# Reading a nanobody interface on a Mucilaginibacter lipoprotein

The starting design is a nanobody (VHH) modelled against a Mucilaginibacter lipoprotein, or possibly one domain of it. All structures and binding outcomes here come from computation, not measurement.

Target: MKTTLKPNTLFTALLVALSFAVASCKKDKNAKEAEGIIMNTGTPAADGCGWLIQMNNVMYSPDNLPASFMQDSMQVKVTYNTLTTRFSCGMIAGNGFPQIHLTNIRKK

Starting nanobody: QVQLVESGGGLVRTGGSLRLSCAASGSVFSIFIAKWYRQAPGLQREWIATIVRISSKTYASSVEGRFTGSRENEETVYLYLNNLEPEDTAVYYCEVNNGYTGQFYWGQGTQVTVSS

Predicted complex (target, then binder):
Amino acid sequence: MKTTLKPNTLFTALLVALSFAVASCKKDKNAKEAEGIIMNTGTPAADGCGWLIQMNNVMYSPDNLPASFMQDSMQVKVTYNTLTTRFSCGMIAGNGFPQIHLTNIRKK
Amino acid sequence: QVQLVESGGGLVRTGGSLRLSCAASGSVFSIFIAKWYRQAPGLQREWIATIVRISSKTYASSVEGRFTGSRENEETVYLYLNNLEPEDTAVYYCEVNNGYTGQFYWGQGTQVTVSS
């Protein structure tokens, strides 16, 4: 067998490996997609916790909900990262709601 | 393990009243949001009421003025059904948010049957 790997074949294999590694790193960012429902729970003075998103059987607190999406019961598709922080409001005891950072949001 | 149980359904005549109960048990629970739904045979599930903590209450137009929600305590909410009509016949469900964790739970449903 006279040729195992030519220089061009080796460079091609390296480029493919780099492309795979880059794709793998993007998947490891823990970016998530979900469908959700925007909820206006009212201000803390009115016994609520502001604007939240119900998705995947959990209530989330977005740190960056755009004003154009502040409509109660709006169905949305979101791309988001889970934050390590939780949001507590008013007189609610306990851990509060998990926080998220939106990287994309659109009306469903 | 958290369990959410609806109760208080039954058979009642037109014009009658019922009180449905939705109670959480099993772990530390503080109901932040309670939503009530119903599903009649062959129809899609219909939202009918939302209670946020103690004071904020909203209703679907089909039940407004006849149905009243209330929060009894941290773990229990009620739905009072008044002036019941045959069209109110359905399985009634609650969906609640635990304010301690942010998790939503569904109950198993309770049957309401209104006879003419």

Numbering is sequential along each chain, rather than by an antibody scheme. In CDR1, Phe32 rests among target Thr41, Cys49, Leu52, Ile92 and Phe97, while Ile33 and Lys35 lie against target Met39. CDR2 reaches target Thr41 and Asp47. In CDR3, Gly102 and Phe104 form backbone hydrogen bonds with target Met59 and Asn57.

Each trial is compared with the baseline, the best design so far.

## Trial 1

Problem: Were the binder to carry N97F, how would it fare against the baseline?

Solution: Likely worse. In CDR3, Asn97 grazes target Met59 and Phe97. The new ring packs against both, but binder Phe32 loses target Thr41 and Leu52, suggesting that bulk here disturbs its neighbours.

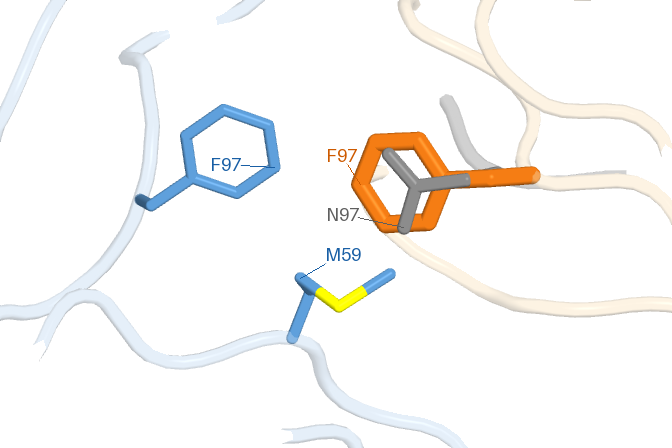
N97F beside target Met59 and Phe97, with the old side chain gray, the new one orange and target residues blue. Only one of the repeated predictions is pictured each time, with dashes for its possible hydrogen bonds; a bond that most other predictions lack is treated as absent in the text.

## Trial 2

Problem: In what direction, if any, would I54S move binding?

Solution: Upward, by prediction. In CDR2, Ile54 hydrogen-bonds through its backbone to target Asp47. Serine instead bonds to the target's Thr41 backbone and touches Ala46, so a small polar group seems to suit this loop. I54S joins the baseline.

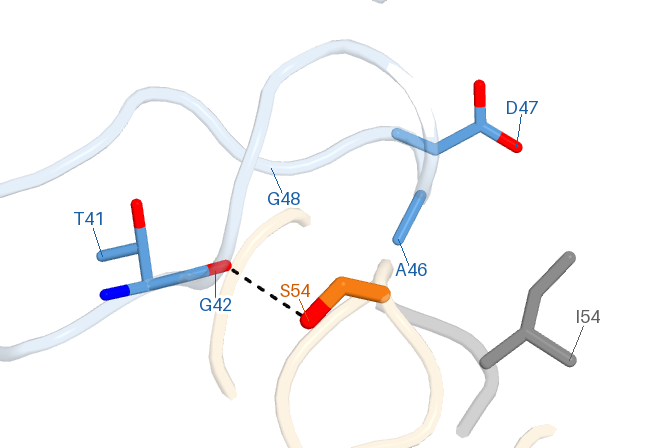
I54S near target Thr41, Ala46 and Asp47, with the old binder laid onto the new pose.

## Trial 3

Problem: True or false: F32V with G102E strengthens binding.

Solution: False; predicted binding is far weaker, with no reliable pose. Valine probably cannot fill Phe32's largely hydrophobic site, and glutamate may disrupt Gly102's backbone pairing with target Met59. Either could be responsible.

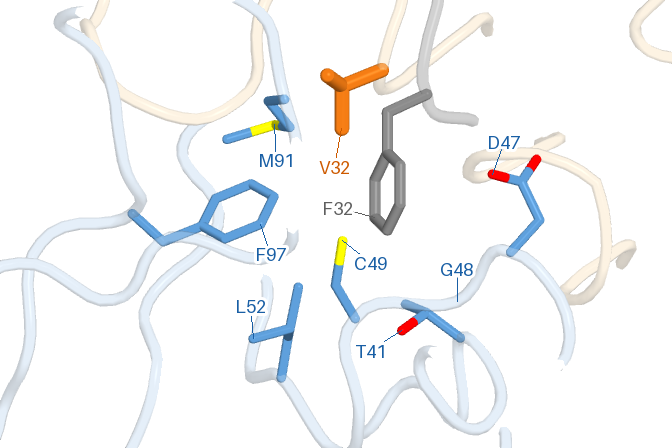
F32V among target Thr41, Cys49, Leu52 and Phe97.

## Trial 4

Problem: How would a binder carrying I33L and N97S fare?

Solution: Likely on par with the baseline, which stays. Leucine packs against target Met39 as isoleucine does, and serine still brushes target Met59. Both substitutions largely preserve the local chemistry.

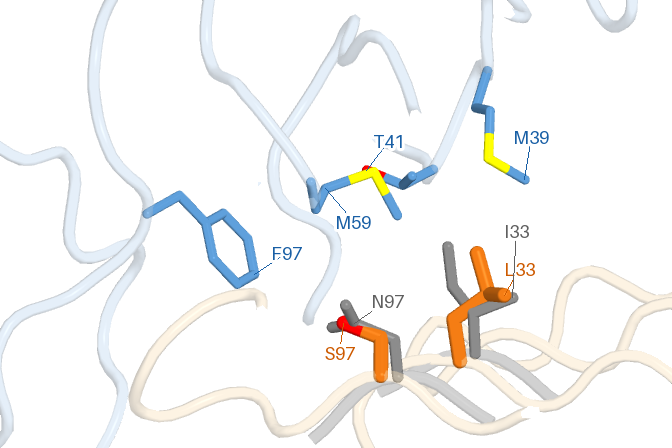
I33L and N97S near target Met39, Met59 and Phe97.

## Trial 5

Problem: Which way, if any, would K35Y with V52T move binding?

Solution: Sharply downward in the model, which cannot place the binder confidently. Tyrosine may be too bulky to reproduce Lys35's hydrogen bond to target Gln54, but Val52's contact with target Thr41 is also at stake.

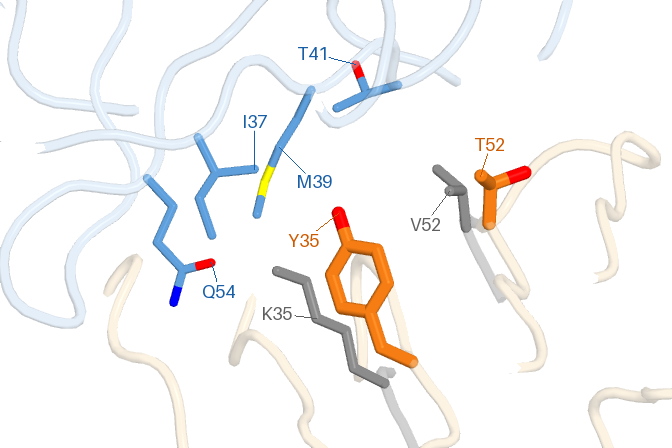
K35Y and V52T near target Met39, Thr41 and Gln54.

## Trial 6

Problem: True or false: V52K with Q103L strengthens binding.

Solution: True, predicted binding improves. Lys52 trades valine's packing on target Thr41 for a salt bridge with target Asp72 and a hydrogen bond to the target's Asn40 backbone. Leu103 gives up glutamine's bond to the target's Asn57 backbone. Lysine plausibly drives the gain, though it is not tested alone. Both mutations are kept.

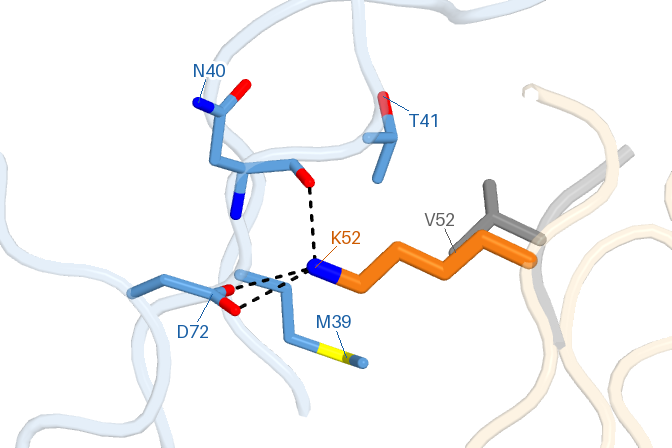
V52K beside target Asn40, Thr41 and Asp72.

## Trial 7

Problem: Were the binder to carry G102L, how would it fare?

Solution: Likely far worse. Leucine reaches target Ile92, Gly96 and Phe97, but the backbone bond to target Met59 disappears and binder Phe32 loses some packing. There appears to be little room for a side chain here.

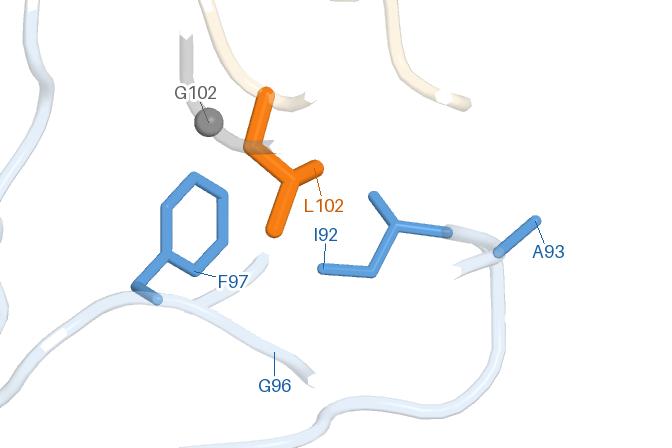
G102L near target Ile92, Gly96 and Phe97.

## Trial 8

Problem: In what direction, if any, would R53K with F104W move binding?

Solution: Neither; predicted binding stays put, as does the baseline. Lysine keeps a positive charge against target Asp47. Tryptophan preserves Phe104's contacts with target Gln54, Asn57, Val58 and Met59, and also reaches Met39 without evident benefit.

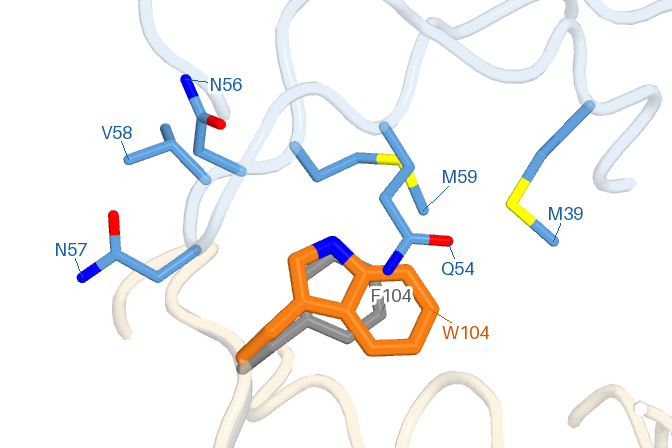
F104W against target Met39, Gln54, Asn57, Val58 and Met59.

## Trial 9

Problem: True or false: N97F strengthens binding in the current baseline.

Solution: False; predicted binding weakens. The ring keeps Asn97's packing on target Met59 and adds target Phe97. However, binder Phe32 loses target Leu52 and Phe97, and Gly102 loses its backbone bond, again suggesting crowding.

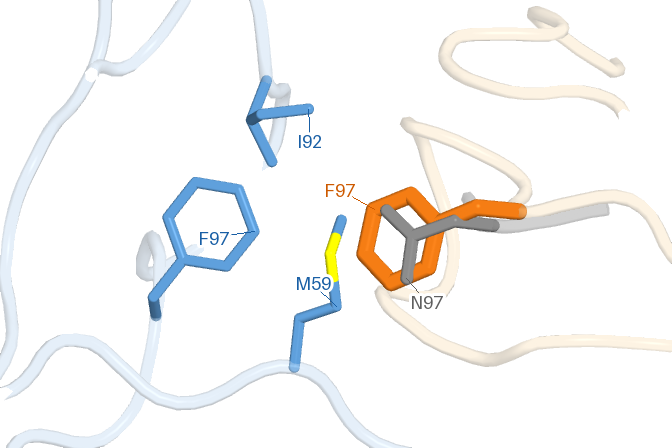
N97F near target Met59, Ile92 and Phe97.

## Trial 10

Problem: How would a binder carrying R53N fare?

Solution: Likely worse. Arg53 lies against target Asp47, whereas asparagine hydrogen-bonds to that residue's backbone. The new bond apparently cannot make up for losing a long, positive side chain beside an acid.

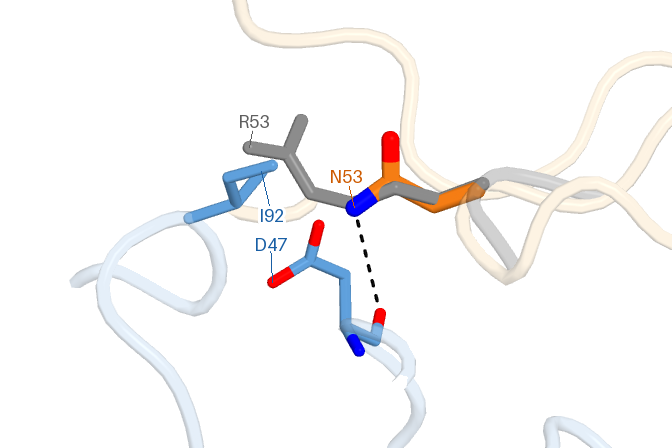
R53N with target Asp47 and Ile92.

## Trial 11

Problem: Which way, if any, would K52S with F104I move binding?

Solution: Steeply downward, by prediction, and no dependable pose emerges. Serine cannot form Lys52's salt bridge with target Asp72, and isoleucine lacks the broad ring that covers target Val58 and Met59. Both losses may matter.

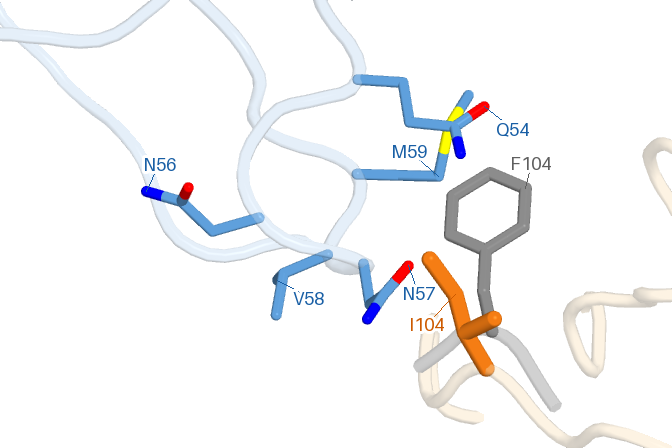
F104I near target Gln54, Asn57, Val58 and Met59.

## Trial 12

Problem: True or false: I33L with G99R strengthens binding.

Solution: True, modelled binding improves. Leu33 retains the contact with target Met39. In CDR3, Arg99 only skims target Met91, Gly96 and Phe97, much as glycine skims Ile92 and Phe97. Binder Tyr100 leaves target Ala93 and gains a backbone bond to target Gly96. That adjustment may help, but neither mutation is isolated. Both enter the baseline.

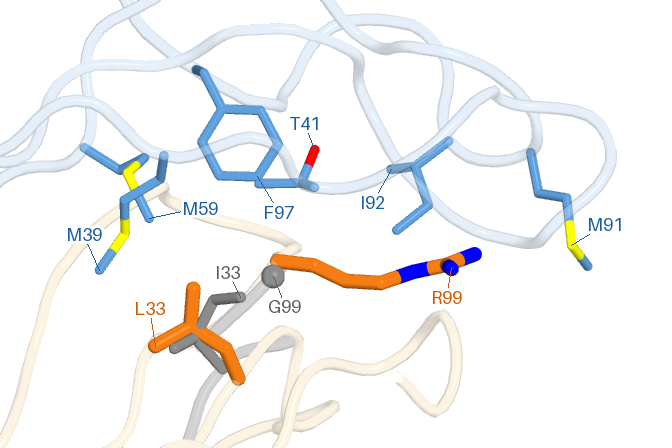
I33L and G99R near target Met39, Met91 and Phe97.

## Trial 13

Problem: Were the binder to carry K35D and F104R, how would it fare?

Solution: Likely far worse, with its placement uncertain. Aspartate reverses Lys35's charge and may be too short to reach target Gln54. Arginine puts a charge where Phe104 covers target Val58 and Met59.

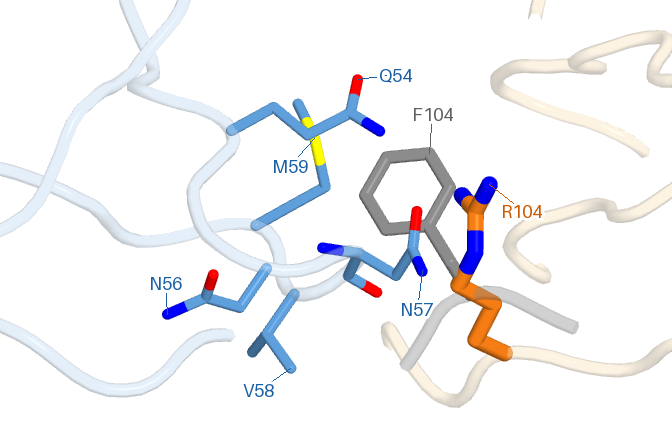
F104R near target Gln54, Asn57, Val58 and Met59.

## Trial 14

Problem: In what direction, if any, would N97E move binding?

Solution: Far downward in the model, which finds no convincing pose. Asn97 only lightly touches target Met59 and Phe97, so lost contacts explain little. A negative charge beside these hydrophobic residues is probably costly.

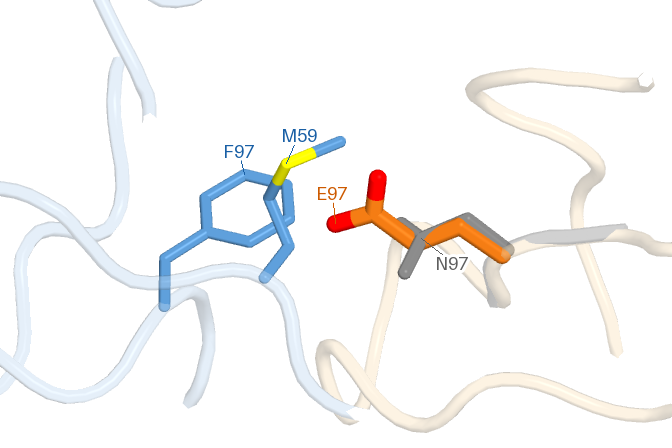
N97E near target Met59 and Phe97, with the variant laid onto the earlier design's pose.

## Trial 15

Problem: True or false: S54W with Y100V strengthens binding.

Solution: False; predicted binding is much weaker. Trp54 keeps serine's bond to the target's Thr41 backbone, adds one to Asn40 and packs against Thr41 and Gly48. Position 100's backbone bond shifts from target Gly96 to Asn95, and binder Phe32 loses target Gly48. The contacts do not clearly explain so large a drop.

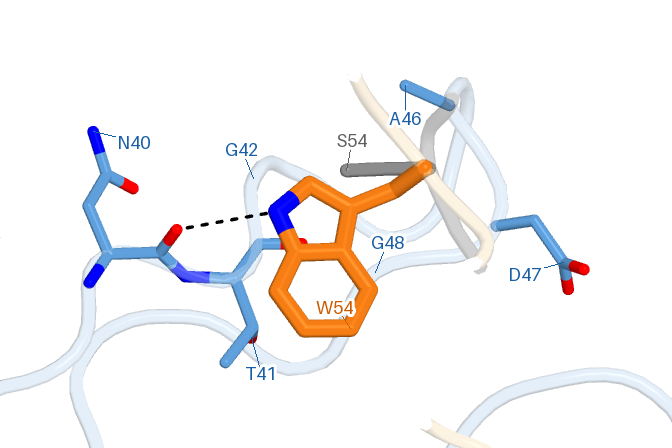
S54W beside target Asn40, Thr41 and Gly48.

## Trial 16

Problem: How would a binder carrying R53Q and T101S fare?

Solution: Likely far worse. Glutamine removes Arg53's charge and only grazes target Ala46 and Asp47. Ser101 keeps threonine's backbone bond to target Arg86, but neighbouring Tyr100 loses its bond to target Gly96. Either change could contribute.

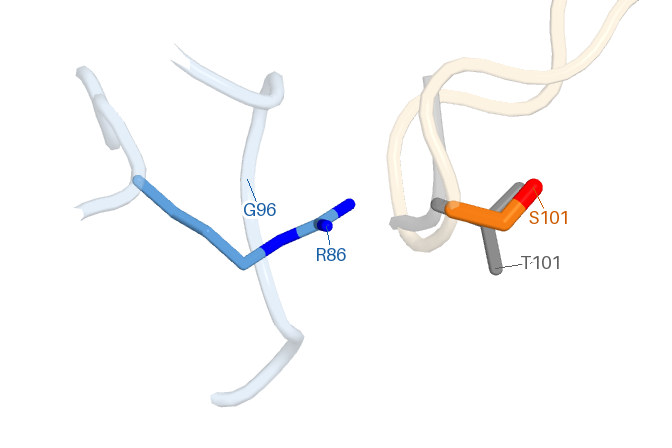
T101S near target Arg86 and Gly96.

## Trial 17

Problem: Which way, if any, would F32R with R99K move binding?

Solution: Strongly downward, by prediction, leaving no trustworthy pose. R99K is conservative and at a lightly touching position. The likelier cause is replacing Phe32 with a charge among target Cys49, Leu52 and Phe97.

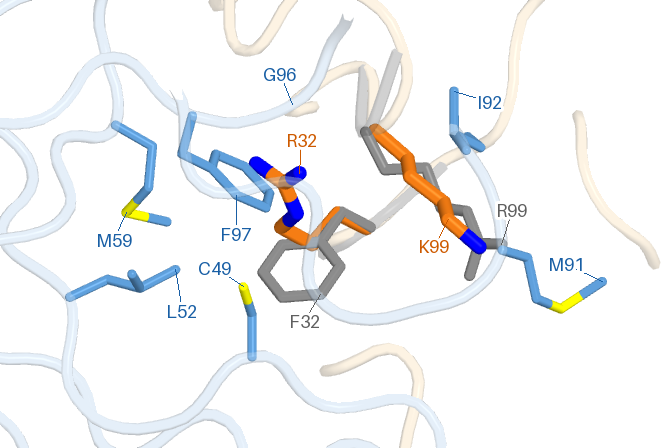
F32R and R99K near target Leu52, Met91 and Phe97, with the variant laid onto the earlier design's pose.

## Trial 18

Problem: True or false: L33V with Y100F strengthens binding.

Solution: False; predicted binding weakens. Val33 still meets target Met39, and Phe100 keeps the backbone bond to target Gly96. The shorter side chain or missing hydroxyl may matter, but the contacts do not show why.

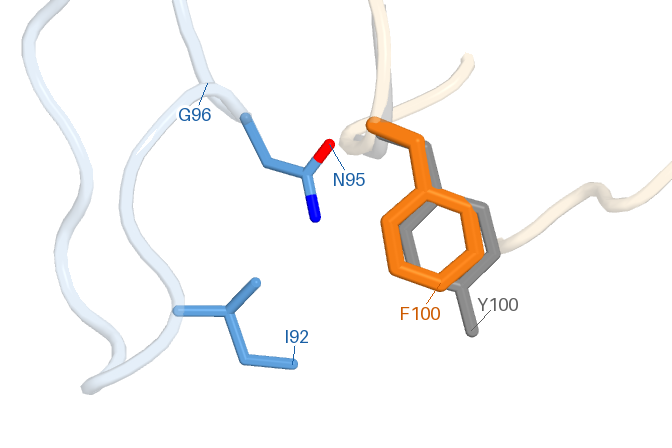
Y100F near target Ile92, Asn95 and Gly96.

## What the target wants from a binder

The best design, from trial 12, carries I33L, V52K, I54S, G99R and Q103L, and is predicted to bind far better than the start, with a confidently modelled interface.

Final nanobody: QVQLVESGGGLVRTGGSLRLSCAASGSVFSIFLAKWYRQAPGLQREWIATIKRSSSKTYASSVEGRFTGSRENEETVYLYLNNLEPEDTAVYYCEVNNRYTGLFYWGQGTQVTVSS

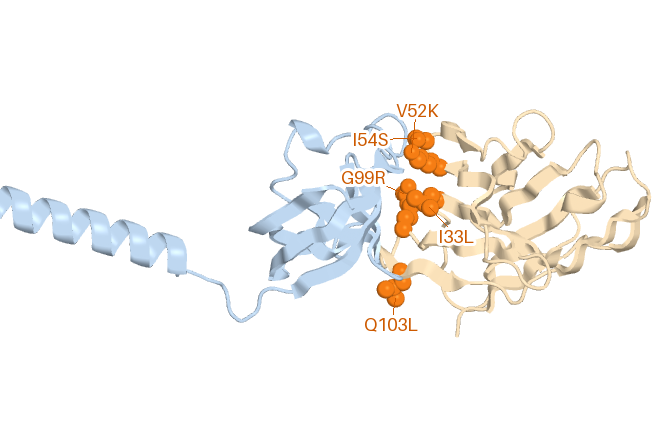
The final complex, with the target pale blue, the binder pale orange and side chains that differ from the start as orange spheres.

The predictions favor aromatic rings at binder position 32, against target Leu52 and Phe97, and at 104, over target Val58 and Met59. Leucine or isoleucine at 33 covers target Met39, while Lys35 and Glu95 hydrogen-bond to target Gln54. In CDR2, they favor positive side chains at 52 and 53, facing target Asp72 and Asp47, and serine at 54 for the target's Thr41 backbone. In CDR3, they favor a small, neutral residue at 97 and retaining Tyr100, Thr101 and Gly102, whose backbones bond to target Gly96, Arg86 and Met59.

Avoid bulk at 97 or 102, negative charge at 97 and loss of charge at 53. Smaller or charged replacements at 32 and 104 also look unfavorable, though that evidence comes only from paired mutations.